# Nanobody swaps against a RelE/StbE-family toxin, mutant by mutant

The target is an addiction module toxin of the RelE/StbE family from Actinomycetota (the sequence may be one domain of it), and the binder is a nanobody. Both are numbered sequentially along the chains shown.

Target: MGLLKEVIRLVVRNDEESLAELRRRHRMHELKGNWAGAKECHVANLGDWLCVWQVSDNLAIFLRTGTPDEIFR

Starting nanobody: QVQLVESGGGLVQPGGSLRLSCAASGFTSSPDFLYWVRQAPGKGPEWLSHMDVDDGTTKYTDSVKGRFTISRDNAKNTLYLQMNSLKPDDTAVYYCVAVVLDGGLILYWGQGTQVTVSS

A model of the two together, with the target as the first chain:
Amino acid sequence: MGLLKEVIRLVVRNDEESLAELRRRHRMHELKGNWAGAKECHVANLGDWLCVWQVSDNLAIFLRTGTPDEIFR
Amino acid sequence: QVQLVESGGGLVQPGGSLRLSCAASGFTSSPDFLYWVRQAPGKGPEWLSHMDVDDGTTKYTDSVKGRFTISRDNAKNTLYLQMNSLKPDDTAVYYCVAVVLDGGLILYWGQGTQVTVSS
Repeated sequence: MGLLKEVIRLVVRNDEESLAELRRRHRMHELKGNWAGAKECHVANLGDWLCVWQVSDNLAIFLRTGTPDEIFR
Repeated sequence: QVQLVESGGGLVQPGGSLRLSCAASGFTSSPDFLYWVRQAPGKGPEWLSHMDVDDGTTKYTDSVKGRFTISRDNAKNTLYLQMNSLKPDDTAVYYCVAVVLDGGLILYWGQGTQVTVSS
């Protein structure tokens, strides 16, 4: 129930500990192509539930969640 | 019925100060994060600052850090942006944005308040 909220709080905090958690538990990585500069992670261990954002000067922006089709189209 | 209403904008000289307010009403779930965003003519939105509603922590973009302060009056359900040392480049429409994480990710935007910094 709170899995999305946990992920979004890590994204918004954007400190070393939160980013390490996003990498370790949520497979965070940087997007390429048309979305270069944005990051994504997986909200759950299984399935296609993604969270996508950019960071500007320590602020998370462009918070989107959903399947790849919902986010990228 | 959710509403965010910004106020406090206006015309101010360079070096001056303004305090913007954002009154929130109609939320069934408390917002999780509150943001100030501005949009200058012909430019894309610039996200300036946020507050985590649960723990009160704040962050700022470099362009406003040290000059702008985000704060909240929990009793009045009102978000503020104190803007000091204003410059012509701060001229924009200023929006508050509430992020609600209840069943999904939902953003609510106010209608904006105009700030003009000019001699």

The structures and the binding effects here are all computed: presumably reasonable guesses from a structure prediction model, not anything measured.

## p.Leu101Val

It would seem that p.Leu101Val leaves predicted affinity for the target higher than in the starting design, so it becomes the baseline. Residue 101 is in the binder's CDR3. The old leucine sits against Lys5 and Ile8 on a target helix; the valine keeps both and adds Leu4. My inference is that a smaller nonpolar side chain simply fits this greasy patch better. The binder's Asp32 also gains contact with Lys5.

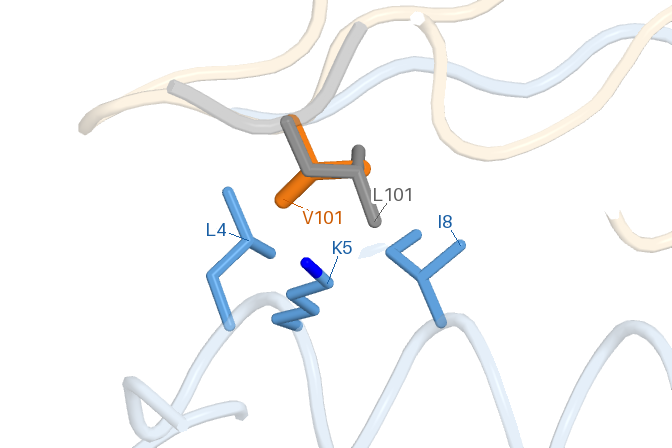
Close-up of p.Leu101Val with target residues Leu4, Lys5 and Ile8; the old side chain is gray, the new one orange and the target blue. Only one of the repeated predictions is pictured each time, with dashes for its possible hydrogen bonds; only those that persist from model to model count as bonds in the text.

## p.Thr57Tyr

On the Val101 baseline, p.Thr57Tyr appears roughly inconsequential for predicted binding, and it isn't carried forward. Thr57, in CDR2, has no steady partner on the target. Tyr57 lies against the target's Arg13, and the binder's Asp55 picks up a salt bridge to that same arginine. On the other side of the ledger, Lys59 loses its hydrogen bond to the backbone of Val12, and Val101 lets go of Ile8. Perhaps the gains and losses cancel.

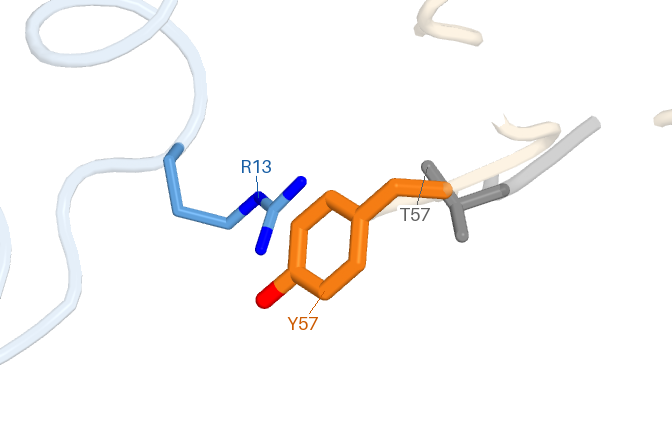
Close-up of p.Thr57Tyr with target residue Arg13.

## p.Phe33Leu with p.Gly104Asp

Introducing p.Phe33Leu and p.Gly104Asp together will, by prediction, raise binding to the target, and the double mutant is the new baseline. In CDR1, Phe33 rests on Ile8, Arg9 and Val12; Leu33 keeps Ile8 and Val12 but trades Arg9 for Phe62. In CDR3, Gly104 has only marginal contact, while Asp104 hydrogen-bonds to the target's Trp49 and Thr65. A polar side chain where glycine has none is a likely contributor, but the pair doesn't show which swap matters more.

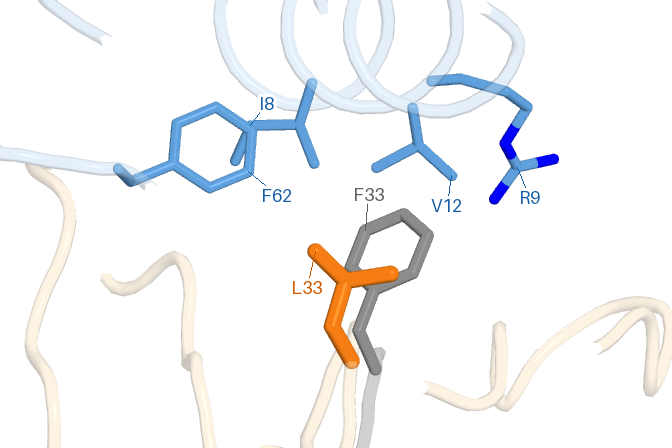
Close-up of p.Phe33Leu with target residues Ile8, Arg9, Val12 and Phe62.

## p.Asp32Leu with p.Tyr35His

The predicted interface after p.Asp32Leu and p.Tyr35His is plausibly far less stable, so the baseline stays put. Both positions are in CDR1. Asp32 has a salt bridge with the target's Lys5; Leu32 can only lie against Lys5 and Ile8. Tyr35 uses its side chain to hydrogen-bond to the backbone of Ala60, and His35 makes just slight contact there. Losing a charge pair and a hydrogen bond at once probably hurts, though the shares can't be separated. Asp104's hydrogen bonds vanish too.

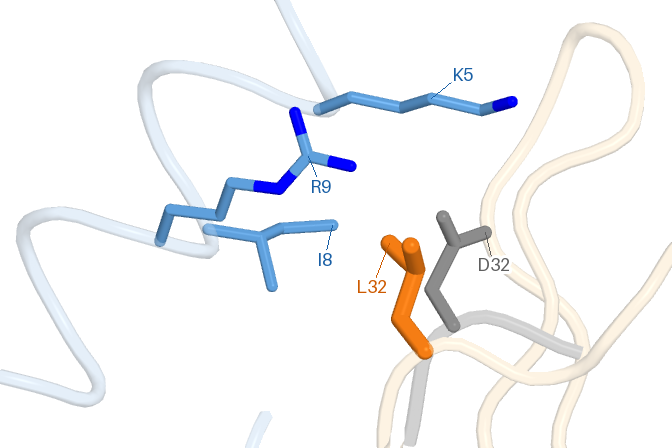
Close-up of p.Asp32Leu with target residues Lys5, Ile8 and Arg9.

## p.Lys59Arg with p.Asp104Ser

Now, when it comes to p.Lys59Arg plus p.Asp104Ser, predicted binding to the target gets worse, and the baseline is kept. Lys59, in CDR2, hydrogen-bonds to the backbone of Val12 and Arg13. Arg59 holds on to Arg13 and gains a hydrogen bond to Asn58, but loses Val12. In CDR3, Ser104 gives up the bonds to Trp49 and Thr65 and is left grazing Leu4. Serine is shorter and uncharged, which may be why it can't stand in for aspartate. Either swap could be behind the drop.

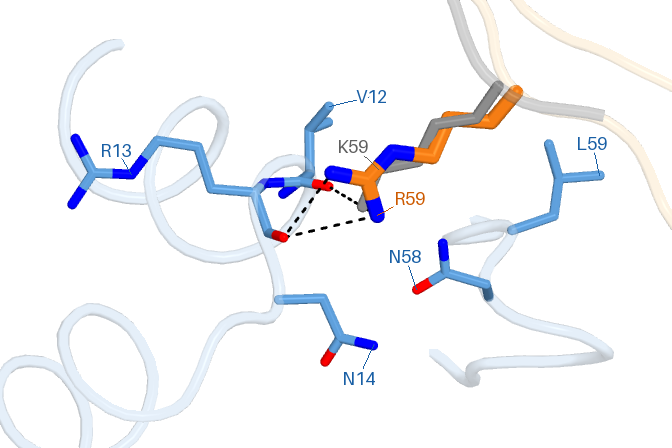
Close-up of p.Lys59Arg with target residues Val12, Arg13, Asn14, Asn58 and Leu59.

## p.Asp104Lys with p.Leu105Val

It would seem that p.Asp104Lys with p.Leu105Val leaves predicted affinity for the target far lower; the baseline is unchanged. These are neighbours in CDR3. Lys104 reverses the charge and makes none of aspartate's hydrogen bonds to Trp49 and Thr65. Leu105 covers Ile8, Phe62 and Thr65, whereas Val105 keeps Ile8 and Thr65 but swaps Phe62 for Leu4. From this mutant alone, the blame can't be assigned.

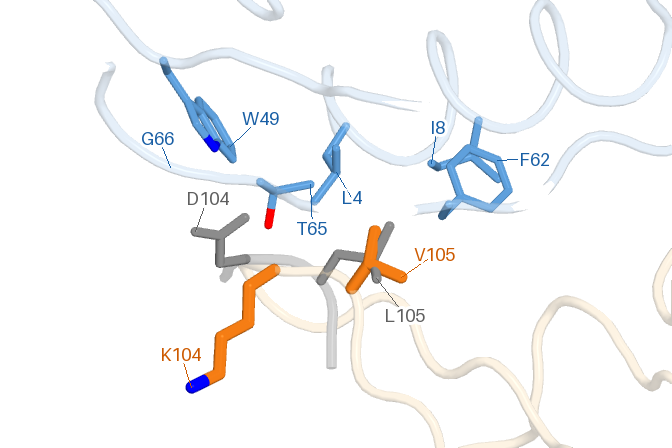
Close-up of p.Leu105Val and p.Asp104Lys with target residues Leu4, Ile8, Trp49, Phe62, Thr65 and Gly66.

## p.Leu105Val

Taken alone on the same baseline, p.Leu105Val appears strongly detrimental to predicted binding, so it is dropped. The contact change matches the previous mutant: Phe62 is lost and Leu4 gained. Asp104 is still present here, yet its hydrogen bond to Trp49 goes. Valine is smaller than leucine, so it may fill the space by Phe62 poorly. This one swap is enough for a large predicted loss, which leaves the cost of lysine at 104 unknown.

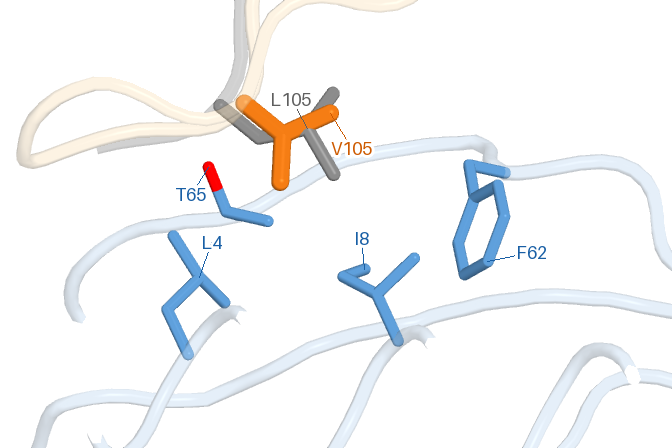
Close-up of p.Leu105Val with target residues Leu4, Ile8, Phe62 and Thr65.

## p.Tyr35Lys with p.Asp52Ser

Introducing p.Tyr35Lys and p.Asp52Ser will, by prediction, lower binding to the target by a wide margin, and the baseline stands. In CDR1, Tyr35 has its hydrogen bond to the backbone of Ala60; in CDR2, Asp52 has a salt bridge with the target's Arg9. The model can't place either replacement with confidence, so there are no new contacts worth reading. Serine has no charge to offer Arg9, which likely costs something, but the two effects are tangled.

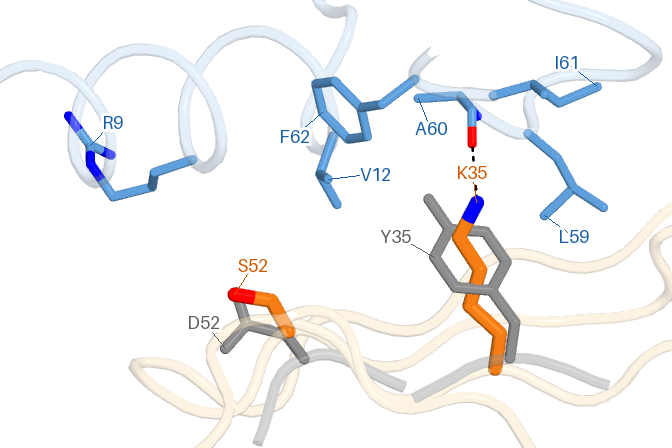
Close-up of p.Tyr35Lys and p.Asp52Ser with target residues Arg9, Val12, Leu59, Ala60, Ile61 and Phe62.

## p.His50Met

The predicted interface with the target after p.His50Met is plausibly more stable, and this mutant becomes the baseline. Position 50 is in CDR2, and both side chains lie against Val12 and Leu59, so the contact list explains little. A reasonable inference is that methionine, being less polar than histidine, is the better match for two nonpolar neighbours. Asp32 also gains contact with Ile8.

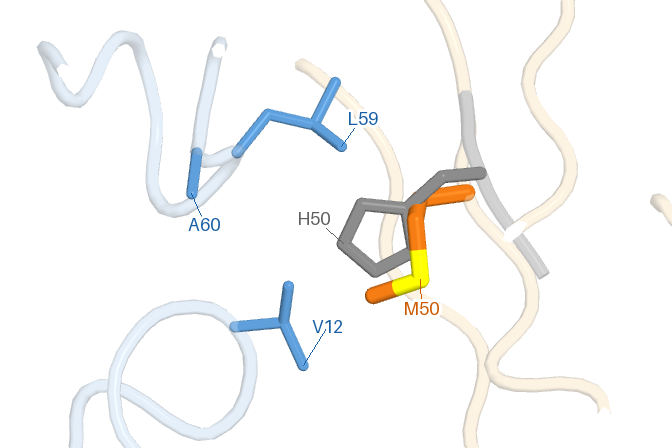
Close-up of p.His50Met with target residues Val12, Leu59 and Ala60.

## p.Tyr35Phe with p.Asp55Ser

Now, when it comes to p.Tyr35Phe plus p.Asp55Ser, predicted binding gets much worse than with the Met50 baseline, which is kept. Phe35 retains the aromatic ring but lacks tyrosine's hydroxyl, so the side-chain hydrogen bond to the backbone of Ala60 is gone, as is contact with Leu59. In CDR2, Asp55 has only slight contact with Arg13, and Ser55 has none that lasts. The hydroxyl looks like the bigger loss, but the pair doesn't prove it.

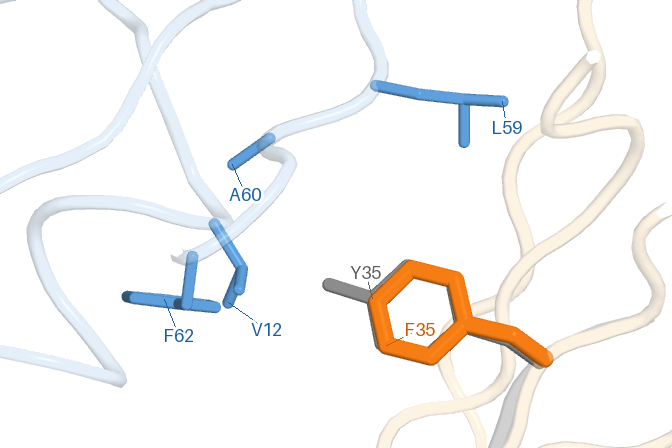
Close-up of p.Tyr35Phe with target residues Val12, Leu59, Ala60 and Phe62.

## p.Asp54Leu with p.Thr57Tyr

It would seem that p.Asp54Leu with p.Thr57Tyr leaves predicted affinity for the target higher, and the double mutant is the new baseline. Both are in CDR2. In the Met50 baseline, Asp54 makes only marginal contact with Arg9; Leu54 lies firmly against it. Tyr57 again covers Arg13. Nearby, Asp52 gains a salt bridge to Arg13, and Lys59 gains hydrogen bonds to Asn58. Tyrosine at 57 made little difference earlier, so leucine may matter here, or the two may work together; the background has changed as well.

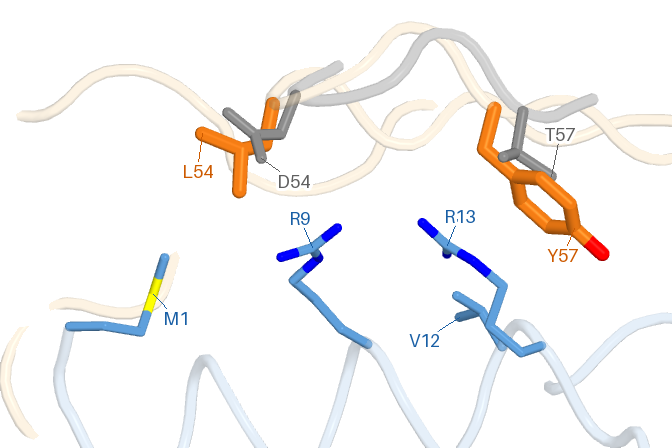
Close-up of p.Asp54Leu and p.Thr57Tyr with target residues Met1, Arg9, Val12 and Arg13.

## p.Tyr35Val

On this newest baseline, p.Tyr35Val appears severely detrimental to predicted binding, and it is not carried forward. This is position 35 changed by itself. Val35 has no steady contact with the target, and the hydrogen bond to the backbone of Ala60 disappears. Valine has no polar group to make that bond. Tyr57 gains Val12 and Leu105 gains Ile8, but that evidently doesn't compensate.

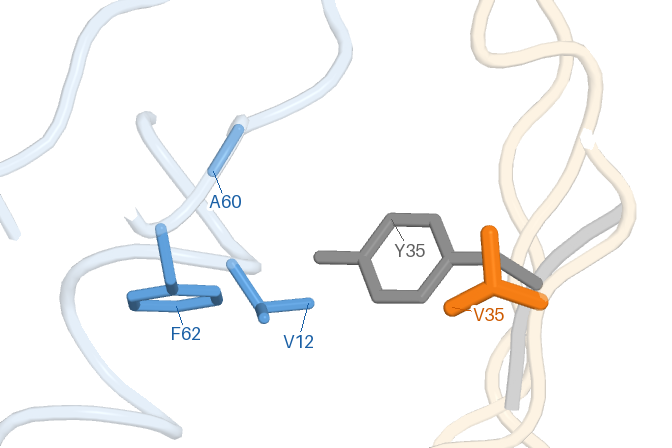
Close-up of p.Tyr35Val with target residues Val12, Ala60 and Phe62.

## p.Asp104Arg with p.Leu105Pro

Introducing p.Asp104Arg and p.Leu105Pro will, by prediction, lower binding to the target drastically, so the baseline remains. Arg104 loses aspartate's hydrogen bonds to Trp49 and Thr65 and only skims Leu4 and Thr65. Pro105 stays on Thr65 but gives up Phe62. Proline is also rigid, which may disturb the loop. Farther away, the binder's Asp62 loses its backbone hydrogen bond to the target's Asp57. The two swaps can't be told apart.

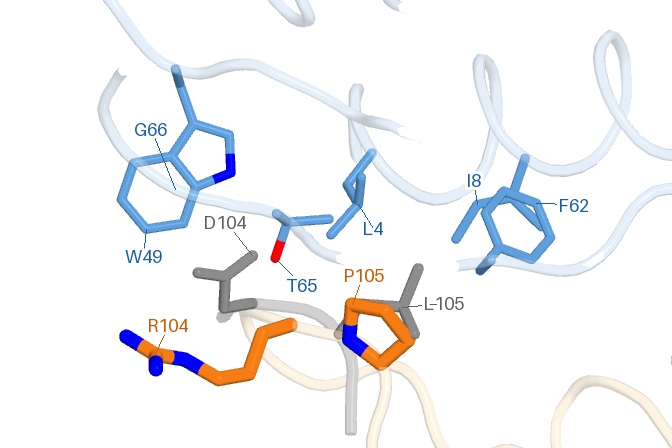
Close-up of p.Leu105Pro and p.Asp104Arg with target residues Leu4, Ile8, Trp49, Phe62, Thr65 and Gly66.

## p.Tyr35Arg with p.Lys59Tyr

The predicted interface after p.Tyr35Arg and p.Lys59Tyr is plausibly far less stable, and the baseline holds. Neither new side chain gets a trustworthy position in the model. What they replace is clear: Tyr35's hydrogen bond to the backbone of Ala60, and Lys59's hydrogen bonds to Asn58 and to the backbone of Val12 and Arg13. Since p.Tyr35Val is harmful by itself, position 35 probably accounts for much of this, with the cost at 59 left open.

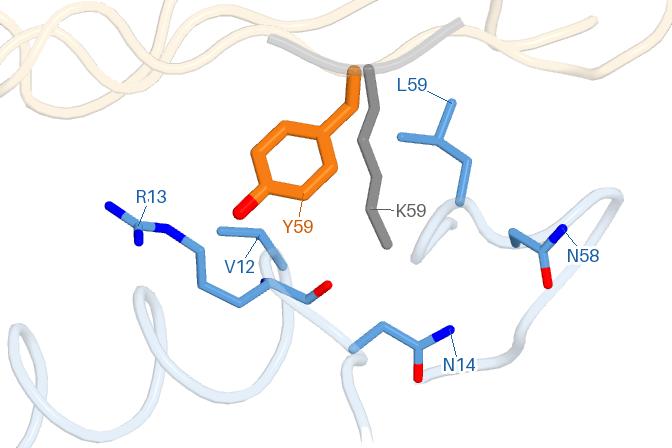
Close-up of p.Lys59Tyr with target residues Val12, Arg13, Asn14, Asn58 and Leu59.

## p.Met50His

Now, when it comes to p.Met50His, which restores the original residue, predicted binding to the target gets worse, and Met50 stays in the baseline. His50 touches the same Val12 and Leu59. The visible difference is elsewhere: Asp52 loses its salt bridge to Arg13, while Leu105 gains Ile8. As before, histidine's greater polarity beside nonpolar residues is a fair guess at the cause.

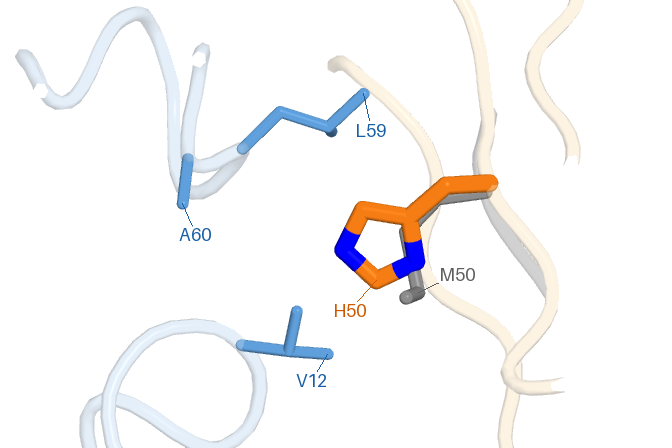
Close-up of p.Met50His with target residues Val12, Leu59 and Ala60.

## p.Leu33Asp

It would seem that p.Leu33Asp leaves predicted affinity for the target far lower, so the baseline survives. Leu33 sits among Ile8, Val12 and Phe62; Asp33 loses Phe62 and keeps only faint contact with the other two. Putting a negative charge among nonpolar side chains is very likely unfavorable.

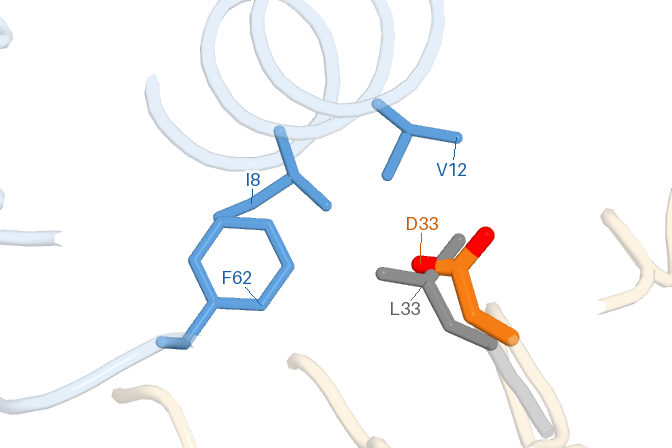
Close-up of p.Leu33Asp with target residues Ile8, Val12 and Phe62.

## Where the design ends up

The overall best is the baseline set by p.Asp54Leu with p.Thr57Tyr, which also carries Val101, Leu33, Asp104 and Met50. It is predicted to bind far better than the starting design.

Final nanobody: QVQLVESGGGLVQPGGSLRLSCAASGFTSSPDLLYWVRQAPGKGPEWLSMMDVLDGYTKYTDSVKGRFTISRDNAKNTLYLQMNSLKPDDTAVYYCVAVVVDGDLILYWGQGTQVTVSS

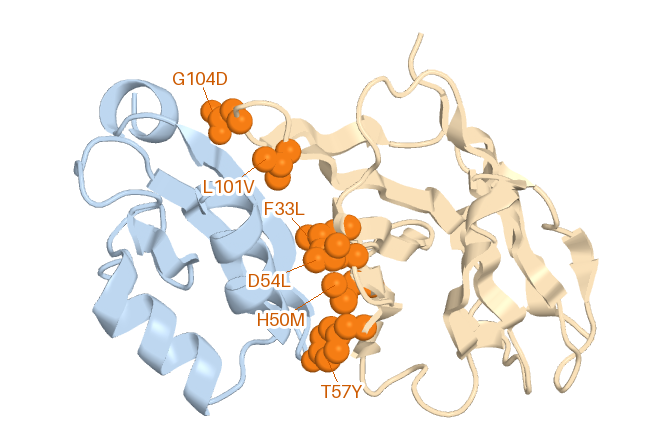
The whole final complex, with the target pale blue, the binder pale orange and the side chains that differ from the start shown as orange spheres.

## What this target wants from a binder

The predictions favor a nonpolar core ringed by polar and charged contacts. For the core, they favor leucine at 33, methionine at 50, valine at 101 and leucine at 105, facing Ile8, Val12, Leu59 and Phe62 between them. Size matters position by position: valine helps at 101 but hurts badly at 105. A charge at 33 is best avoided.

Tyrosine at 35 is the clearest thing to keep. Every replacement tried is predicted to be far worse, including valine on its own, and all of them lose the hydrogen bond to the backbone of Ala60.

Around the edge, the target's Lys5, Arg9 and Arg13 suit acidic residues at 32, 52 and 55, though each of those was only changed alongside another position. Aspartate at 104 arrives in a winning pair, and serine, lysine and arginine there all come in losing pairs, so it is favored but not isolated. The same caution applies to keeping lysine at 59. Leucine at 54 with tyrosine at 57 is favored as a pair; tyrosine alone, in an earlier background, changes little.